Nanobody mutations against a leucine-rich repeat protein

Target, a leucine-rich repeat domain-containing protein from Oceanobacillus jeddahense (possibly a single domain of it): MDENEISDVTPLSNLENLQWLHLDENAISDITPLSNLKNLEILFLNNNAISDLDSLTDLENLWQLGLDDNLIEDITPLKELSLMDMYIRLNGNKFNDDDTINYLRNSGAIVDYDPEERNWEEDETETLAPDEEETEDPGKPE

Starting nanobody: EVQLVESGGGLVQAGGSLRLSCVASGILTDDDDLAWYRQPPGNERDWVATILESIIRYADSVKGRFTVSRDNAKNTLYLQMNSLEPEDTATYYCWDYLRDIWGQGTLVTVSS

Here is the predicted structure of the unmutated complex.
């Protein structure tokens, strides 16, 4: 279901056996109907209009979560997920919360998030020089 | 720019084994989000297995029978399929999620 103009995911709320769901590049903002899909392991929601993550906290089997390019301001609900060996994509959102990012990584998650792409449009020092990897997340080249 | 080519499909009796290969035309690294999917005749594609960094996951229907692996030196993703059942009959595709590139597929037919 990638690359469609889906905004209402309510029809999916009864598909409780789903293990994967690809909903990239849609117009989704309300993911509350997905909270019943307890068997989900893979959920791709990149390039939507999501801001509220509370509905994800009950998805106990989730290990791969794509949330790039949404409208998320508060990522603290992610701390309630089963984080060991989880992979999360969080680039292109509206939060600035390094403490929670560090919490997620220290709990065993691989978090694809690079604050330095955002920083060089706003950071006049550029002390984290272009080809230095000391600040790069080990999971993804820029 | 990167292309994926699957091979190793064929006809096999139930209980048998096959190893599928997916060769990438570019360099593969552990950062690549690589997966196997399969499309049974007349049905939609369904997830089989994913390998990403140190994480390896399988669909419930194949756990214990299938093993995914990656050899970055050969730019190749593998799927070892053991204890094959007629329900495993499908065209198998490898997928690079980040580049959104699918292979052409390789057909596996499991006879009863």
């Amino acid at each position: 279901m990638d690359e469609n103009e889906i905004s209402d995911v309510t029809p999916l709320s009864n598909l409780e056996n789903l293990q994967w769901l690809h909903l990239d590049e849609n117009a989704i903002s309300d993911i509350t109907p997905l909270s019943n899909l307890k068997n989900l392991e893979i959920l791709f929601l990149n390039n939507n209009a999501i801001s509220d993550l509370d509905s994800l906290t009950d998805l106990e089997n989730l290990w791969q979560l794509g949330l790039d390019d949404n409208l998320i301001e508060d990522i603290t609900p992610l701390k309630e997920l089963s984080l060991m060996d989880m992979y999360i994509r969080l680039n292109g959102n509206k939060f600035n919360d390094d403490d929670t990012i560090n919490y997620l990584r220290n709990s065993g998650a691989i978090v694809d998030y690079d604050p330095e792409e955002r920083n060089w449009e706003e950071d006049e020092t550029e002390t984290l020089a272009p080809d230095e990897e000391e600040t790069e997340d080990p999971g993804k080249p820029e | 720019e990167v292309q994926l080519v699957e091979s190793g499909g064929g006809l096999v009796q139930a209980g048998g084994s096959l190893r599928l290969s997916c060769v990438a035309s570019g360099i593969l690294t552990d950062d690549d989000d690589l997966a196997w999917y399969r499309q049974p005749p007349g049905n939609e594609r369904d997830w089989v297995a994913t390998i990403l960094e140190s994480i390896i996951r399988y669909a419930d229907s194949v756990k214990g029978r299938f093993t995914v692996s990656r050899d970055n030196a050969k730019n190749t993703l593998y799927l070892q399929m053991n204890s094959l059942e007629p329900e495993d009959t499908a065209t198998y595709y490898c997928w690079d999620y980040l580049r959104d590139i699918w292979g052409q597929g390789t057909l596996v037919t499991v006879s009863s």

The site lies on target strands carrying W20, H22, I42, F44, Q64, Y87, R89 and I110, and on loops carrying Q19, E41, N61, W63 and D85. The binder meets it with all three CDRs and part of its framework. Residues are numbered sequentially along each chain, without an antibody numbering scheme.

All structures and binding outcomes here are computed predictions, untested by experiment. Every mutation is in the binder, and each variant is compared with the baseline, the best design so far.

1. Problem: How does the starting design respond to T50F+Y97D? Solution: The variant ranks far worse, and no reliable pose emerges. In the baseline, T50 in CDR2 rests on target W63, while Y97 in CDR3 packs against target F44 and R89 and hydrogen-bonds to target D24 and N46. Phenylalanine may crowd W63, or the short aspartate may serve the ring's partners poorly, but the pair leaves the cause open.

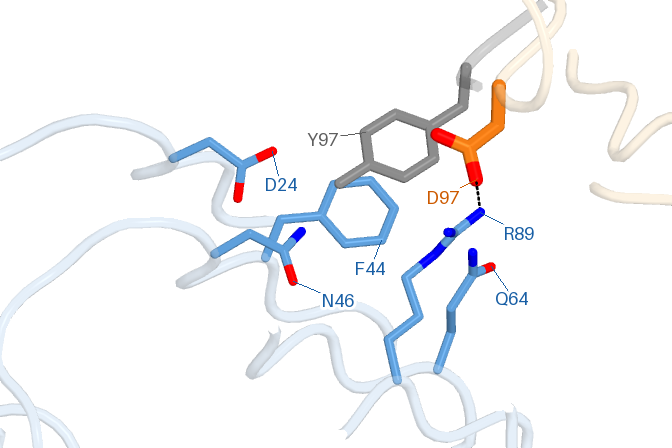
Y97D near target D24, F44, N46 and R89, with the old side chain gray, the new one orange and target residues blue. Here and below, any dashes link polar atoms that lie close in one sampled model; the text counts only contacts that most of the models share.

2. Problem: What does D33N+E53R+A59G do? Solution: It is predicted to strengthen binding and becomes the baseline. In CDR1, N33 keeps the hydrogen bond to target Q64 but gives up the salt bridge to target R89. In CDR2, R53 lies against target I110 as glutamate did, and position 59 still only grazes target Q19. Binder W47 and the D60 backbone now engage Q19, while Y97 gains target Y87 and loses its bond to target D24. Shedding negative charge may suit this acidic target, though no single mutation can be credited.

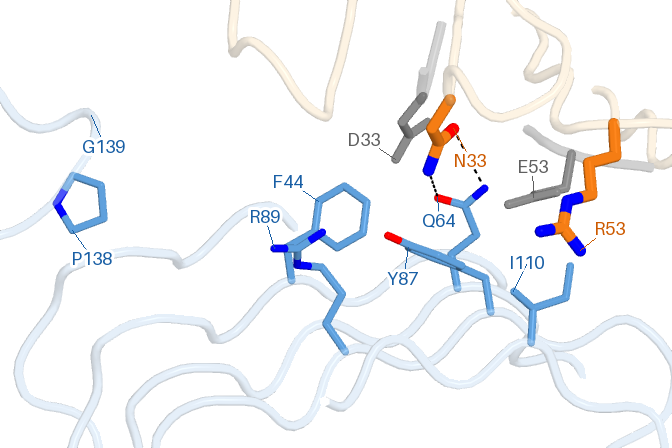
D33N and E53R with target Q64, R89 and I110.

3. Problem: How does R57L+Y97E compare? Solution: It comes out far behind in the prediction, without a dependable pose. Baseline R57 in CDR2 lies along target W63, and Y97 covers target F44, Y87 and R89. Leucine removes a long, positive side chain that suits an aromatic face, and glutamate replaces a ring with a charge. Either could be responsible.

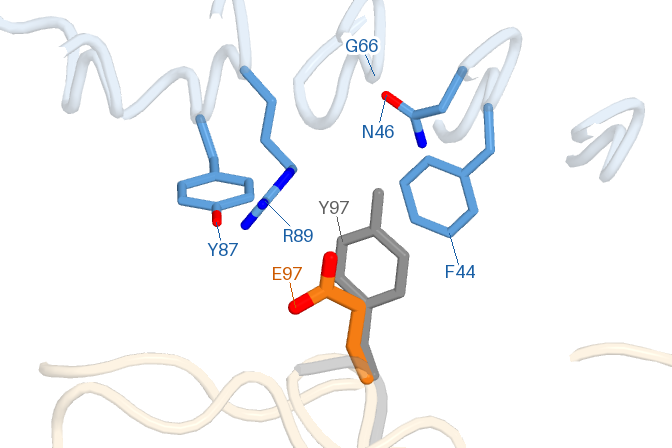
Y97E superimposed on the baseline pose, near target F44, Y87 and R89.

4. Problem: What happens with Y97N alone? Solution: The ranking is essentially unchanged, and the baseline stays. Asparagine still touches target F44 but loses the packing on target Y87 and R89 and the hydrogen bond to target N46. Those tyrosine contacts apparently add little here.

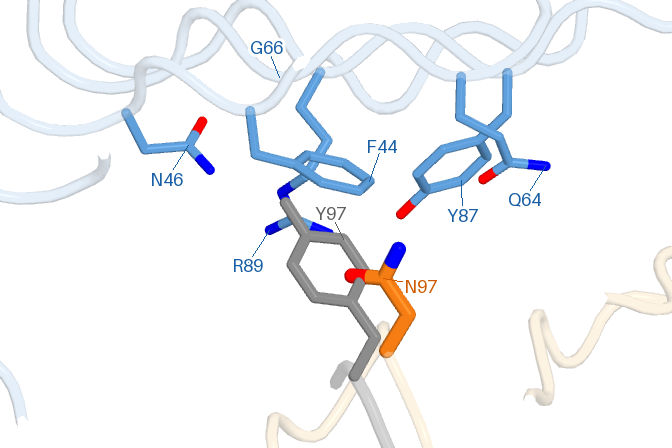
Y97N among target F44, N46, Y87 and R89.

5. Problem: What follows from R57W+Y97S? Solution: The variant ranks much worse and cannot be placed with confidence. Tryptophan puts a bulky, neutral ring where arginine meets target W63, and serine offers little surface to target F44. Since position 97 tolerates the small asparagine, suspicion leans toward R57W, without proof.

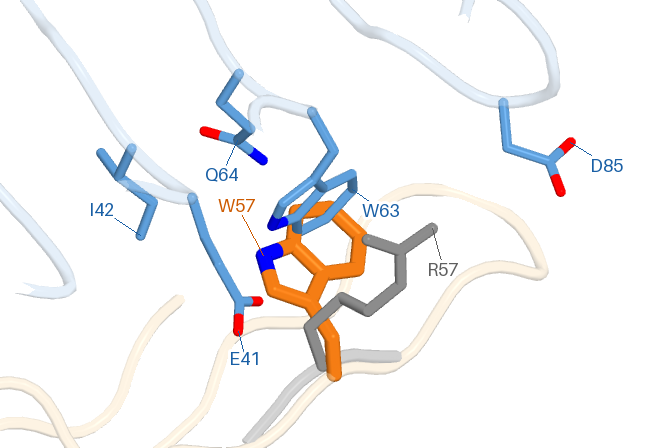
R57W superimposed on the baseline pose, near target E41, W63 and D85.

6. Problem: How does L52F+Y97I fare? Solution: The modelled interface deteriorates. In CDR2, F52 keeps leucine's contact with target Y87 but loses target I110. I97 leaves the tyrosine's partners, packing on target I42 and bonding through its backbone to target H22. The pose shifts: binder L98 takes over target F44 and binder W95 reaches target W20, while framework W47 loses target Q19 and I42. The new contacts seem not to repay the old.

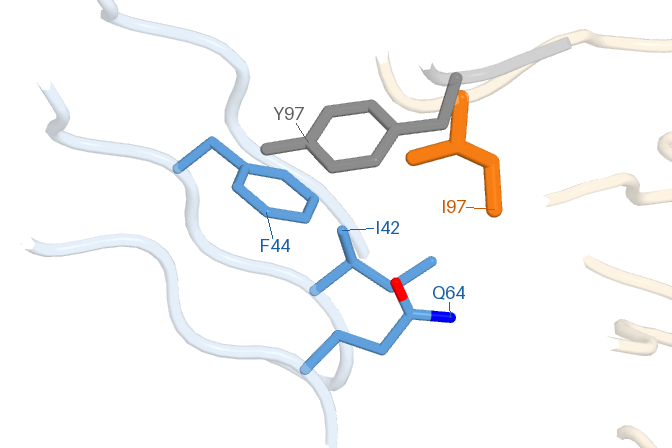
Y97I with target I42, F44 and Q64, the two binders superimposed.

7. Problem: What is the effect of T50S+L52D? Solution: It is predicted to impair binding severely, leaving no credible pose. Serine removes a methyl group beside target W63, and aspartate puts a charge where leucine packs on target Y87 and I110. Both reduce nonpolar surface against a hydrophobic patch, a plausible cause that cannot be assigned to either alone.

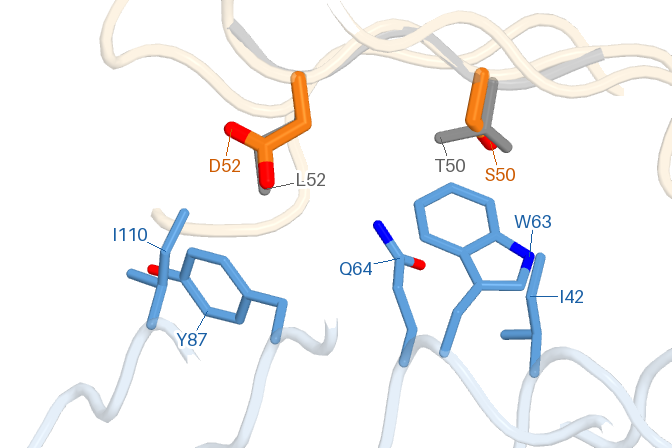
L52D and T50S beside target W63, Y87 and I110.

8. Problem: Where does R53K+I55F stand? Solution: It falls behind in the prediction. Lysine retains the charge and the contact with target I110. In CDR2, I55 packs on target W63 and D85, whereas F55 keeps D85 but trades W63 for I110. A large ring may fit poorly beside the acidic D85, although the lysine may also contribute.

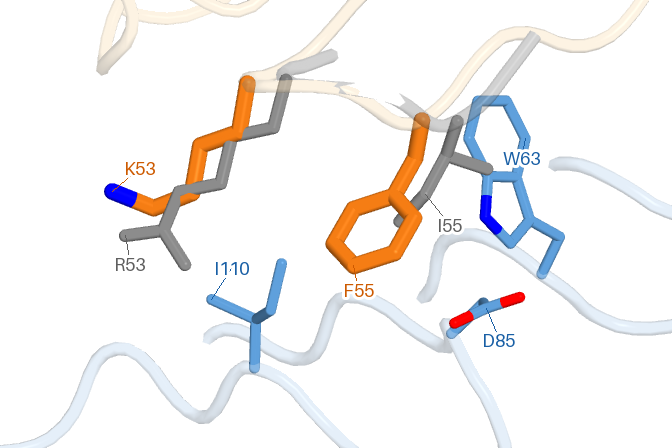
I55F and R53K with target W63, D85 and I110.

9. Problem: What does Y97I do by itself? Solution: It is predicted to weaken binding. Isoleucine again abandons target F44, Y87, R89 and N46 for I42 and the backbone-mediated bond to H22. The pose moves, and binder W47 loses target Q19, W20 and E41. This mutation is thus enough to produce a shift like that of variant 6, perhaps because a branched, nonpolar side chain prefers I42 to the more polar surroundings of R89.

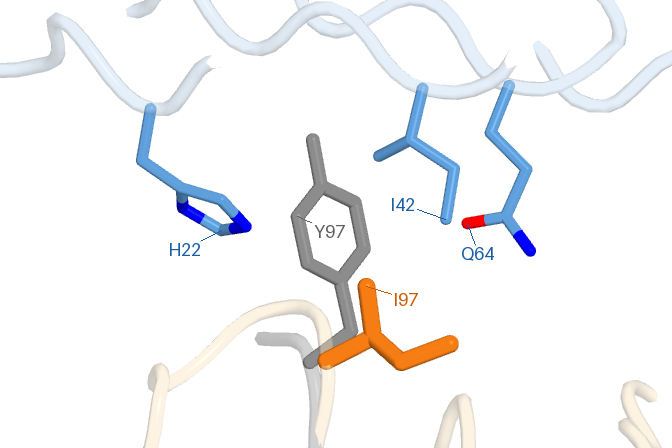
Y97I with target H22, I42 and Q64, the two binders superimposed.

10. Problem: How does I55N change things? Solution: The modelled interface improves, and the mutation is carried forward. Asparagine stays on target W63 and releases target D85. Binder R53 now forms a salt bridge with D85 and a hydrogen bond to the backbone of target G108. Binder N33 gains target Y87, while Y97 loses its packing on Y87 and R89. A polar residue at 55 may make D85 more accessible to the arginine.

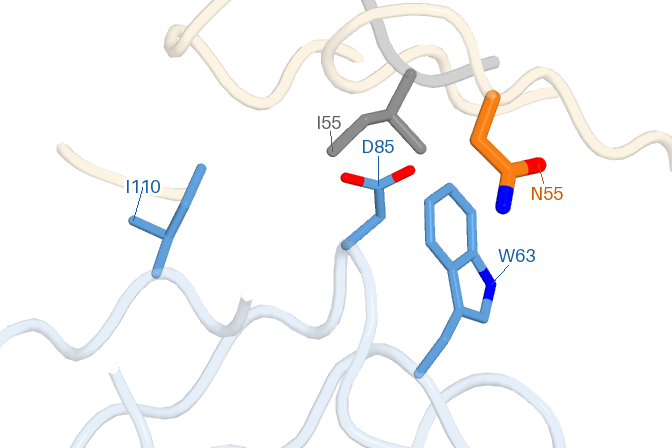
I55N with target W63, D85 and I110.

11. Problem: What comes of S54D+Y97E? Solution: The variant ranks better and is the next baseline. Position 54 in CDR2 has no lasting target contact before or after. Y97 packs on target F44 and Q64, with a backbone hydrogen bond to target R89. E97 keeps F44, packs on and hydrogen-bonds to target Y87, and forms a salt bridge with R89. These gains probably outweigh the loss of binder R53's bridge to target D85, though D54 may play a part. Glutamate's fit here also points toward R57L as the trouble in variant 3, in a different background.

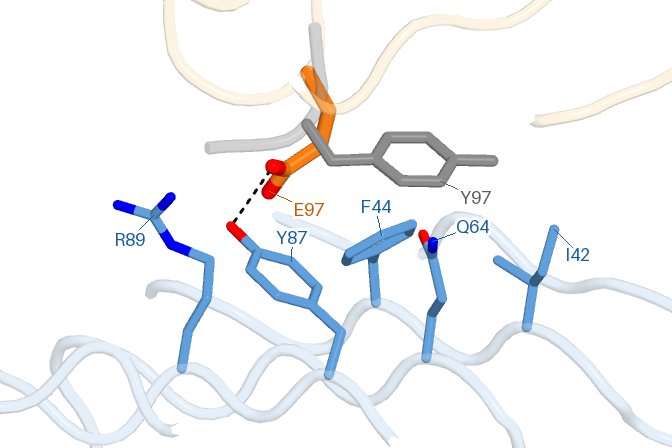
Y97E with target F44, Q64, Y87 and R89.

12. Problem: What is the result of R57T? Solution: It is predicted to weaken binding sharply, and no trustworthy pose remains. In this baseline, R57 forms a salt bridge with target E41, hydrogen-bonds to the backbone of target N61 and packs on target W63. Threonine has neither the reach nor the charge for that role. This single mutation supports the idea that losing arginine also hurts variants 3 and 5.

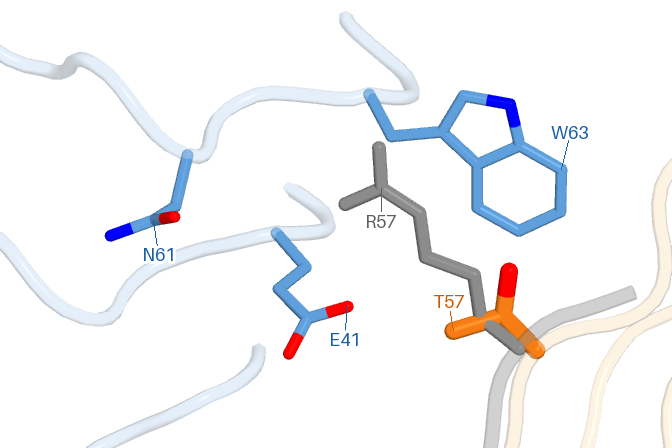
R57T superimposed on the baseline pose, near target E41, N61 and W63.

13. Problem: How does R53Y+G59L+E97F perform? Solution: It ranks far worse, with its placement unresolved. Tyrosine removes the positive charge near target I110, leucine adds bulk beside target Q19, and phenylalanine cannot make glutamate's polar bonds to target Y87 and R89. The damage could come from any of them.

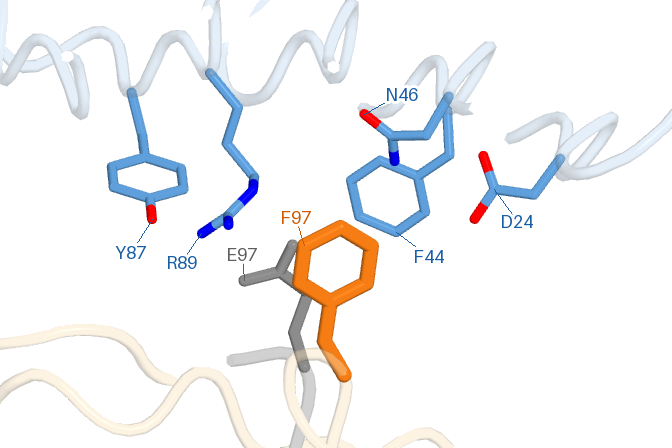
E97F near target F44, Y87 and R89.

14. Problem: What if E97Y restores the original tyrosine? Solution: The variant comes out far behind in the prediction. Tyrosine still packs on target F44 and Y87, but the hydrogen bond to Y87 and the salt bridge to target R89 disappear. With D54 held constant, this isolates the value of glutamate in this background, and suggests that its polar bonds matter more than added packing surface.

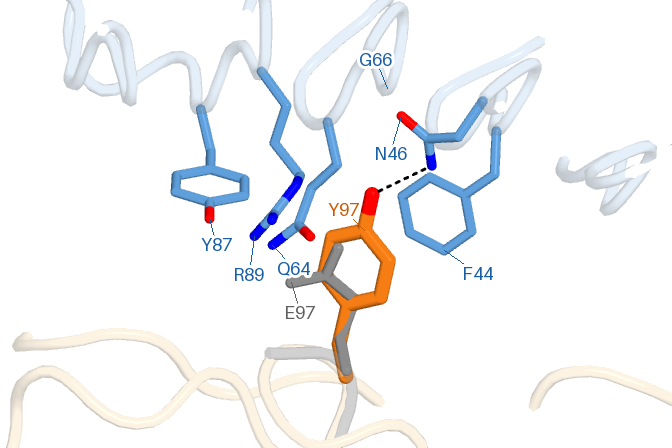
E97Y with target F44, Y87 and R89.

15. Problem: What does R53K+N55S+R57Q bring? Solution: The modelled interface deteriorates badly, and no convincing pose is found. Lysine keeps the charge near target I110, serine shortens the side chain against target W63 and D85, and glutamine cannot form a salt bridge with target E41. Losing R57 is the likeliest cause given variant 12, but the other mutations may add to it.

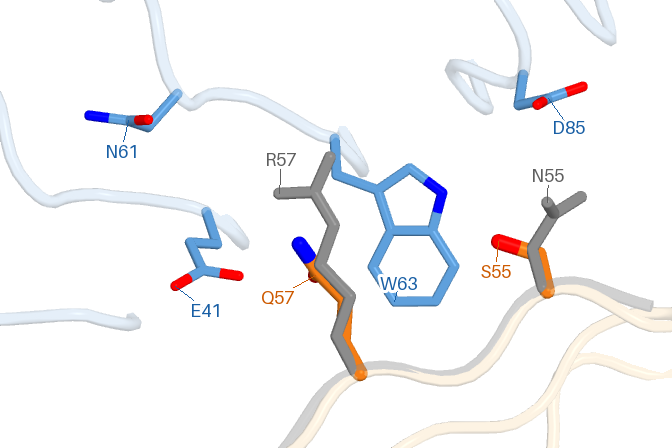
R57Q and N55S superimposed on the baseline pose, near target E41, N61, W63 and D85.

The best design overall is variant 11, which carries D33N+E53R+S54D+I55N+A59G+Y97E. It ranks far better than the start and has a confidently predicted interface.

Final sequence: EVQLVESGGGLVQAGGSLRLSCVASGILTDDDNLAWYRQPPGNERDWVATILRDNIRYGDSVKGRFTVSRDNAKNTLYLQMNSLEPEDTATYYCWDELRDIWGQGTLVTVSS

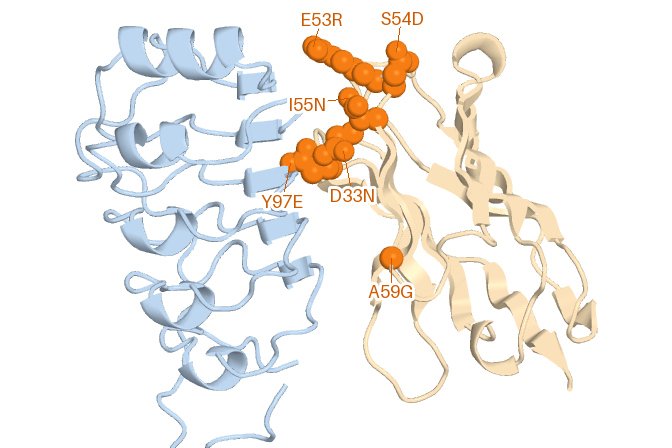
The final complex, with the target pale blue, the binder pale orange and side chains that differ from the start as orange spheres.

The predictions favor a binder that packs on this target's aromatic residues and pairs with the charges beside them. The clearest preferences are arginine at binder 57, spanning target E41, N61 and W63, and glutamate at binder 97, resting on target F44 and bonding to Y87 and R89. At binder 55, asparagine is preferred to isoleucine beside target W63 and D85.

Binder T50 on target W63 and L52 on target Y87 and I110 supply compact packing, while binder N33 bonds to target Q64 and R53 touches I110. None of these is tested alone. Binder Y37, D46, W47, D60 and W95 are never mutated, but together cover target Q19, W20, H22, I42 and F44.

The predictions argue against replacing R57, putting isoleucine at 97, or returning that position to tyrosine in the final design. More tentatively, since the evidence comes from combined mutations, they disfavor aromatic bulk at binder 50, 52, 53 and 55, and a negative charge at 52.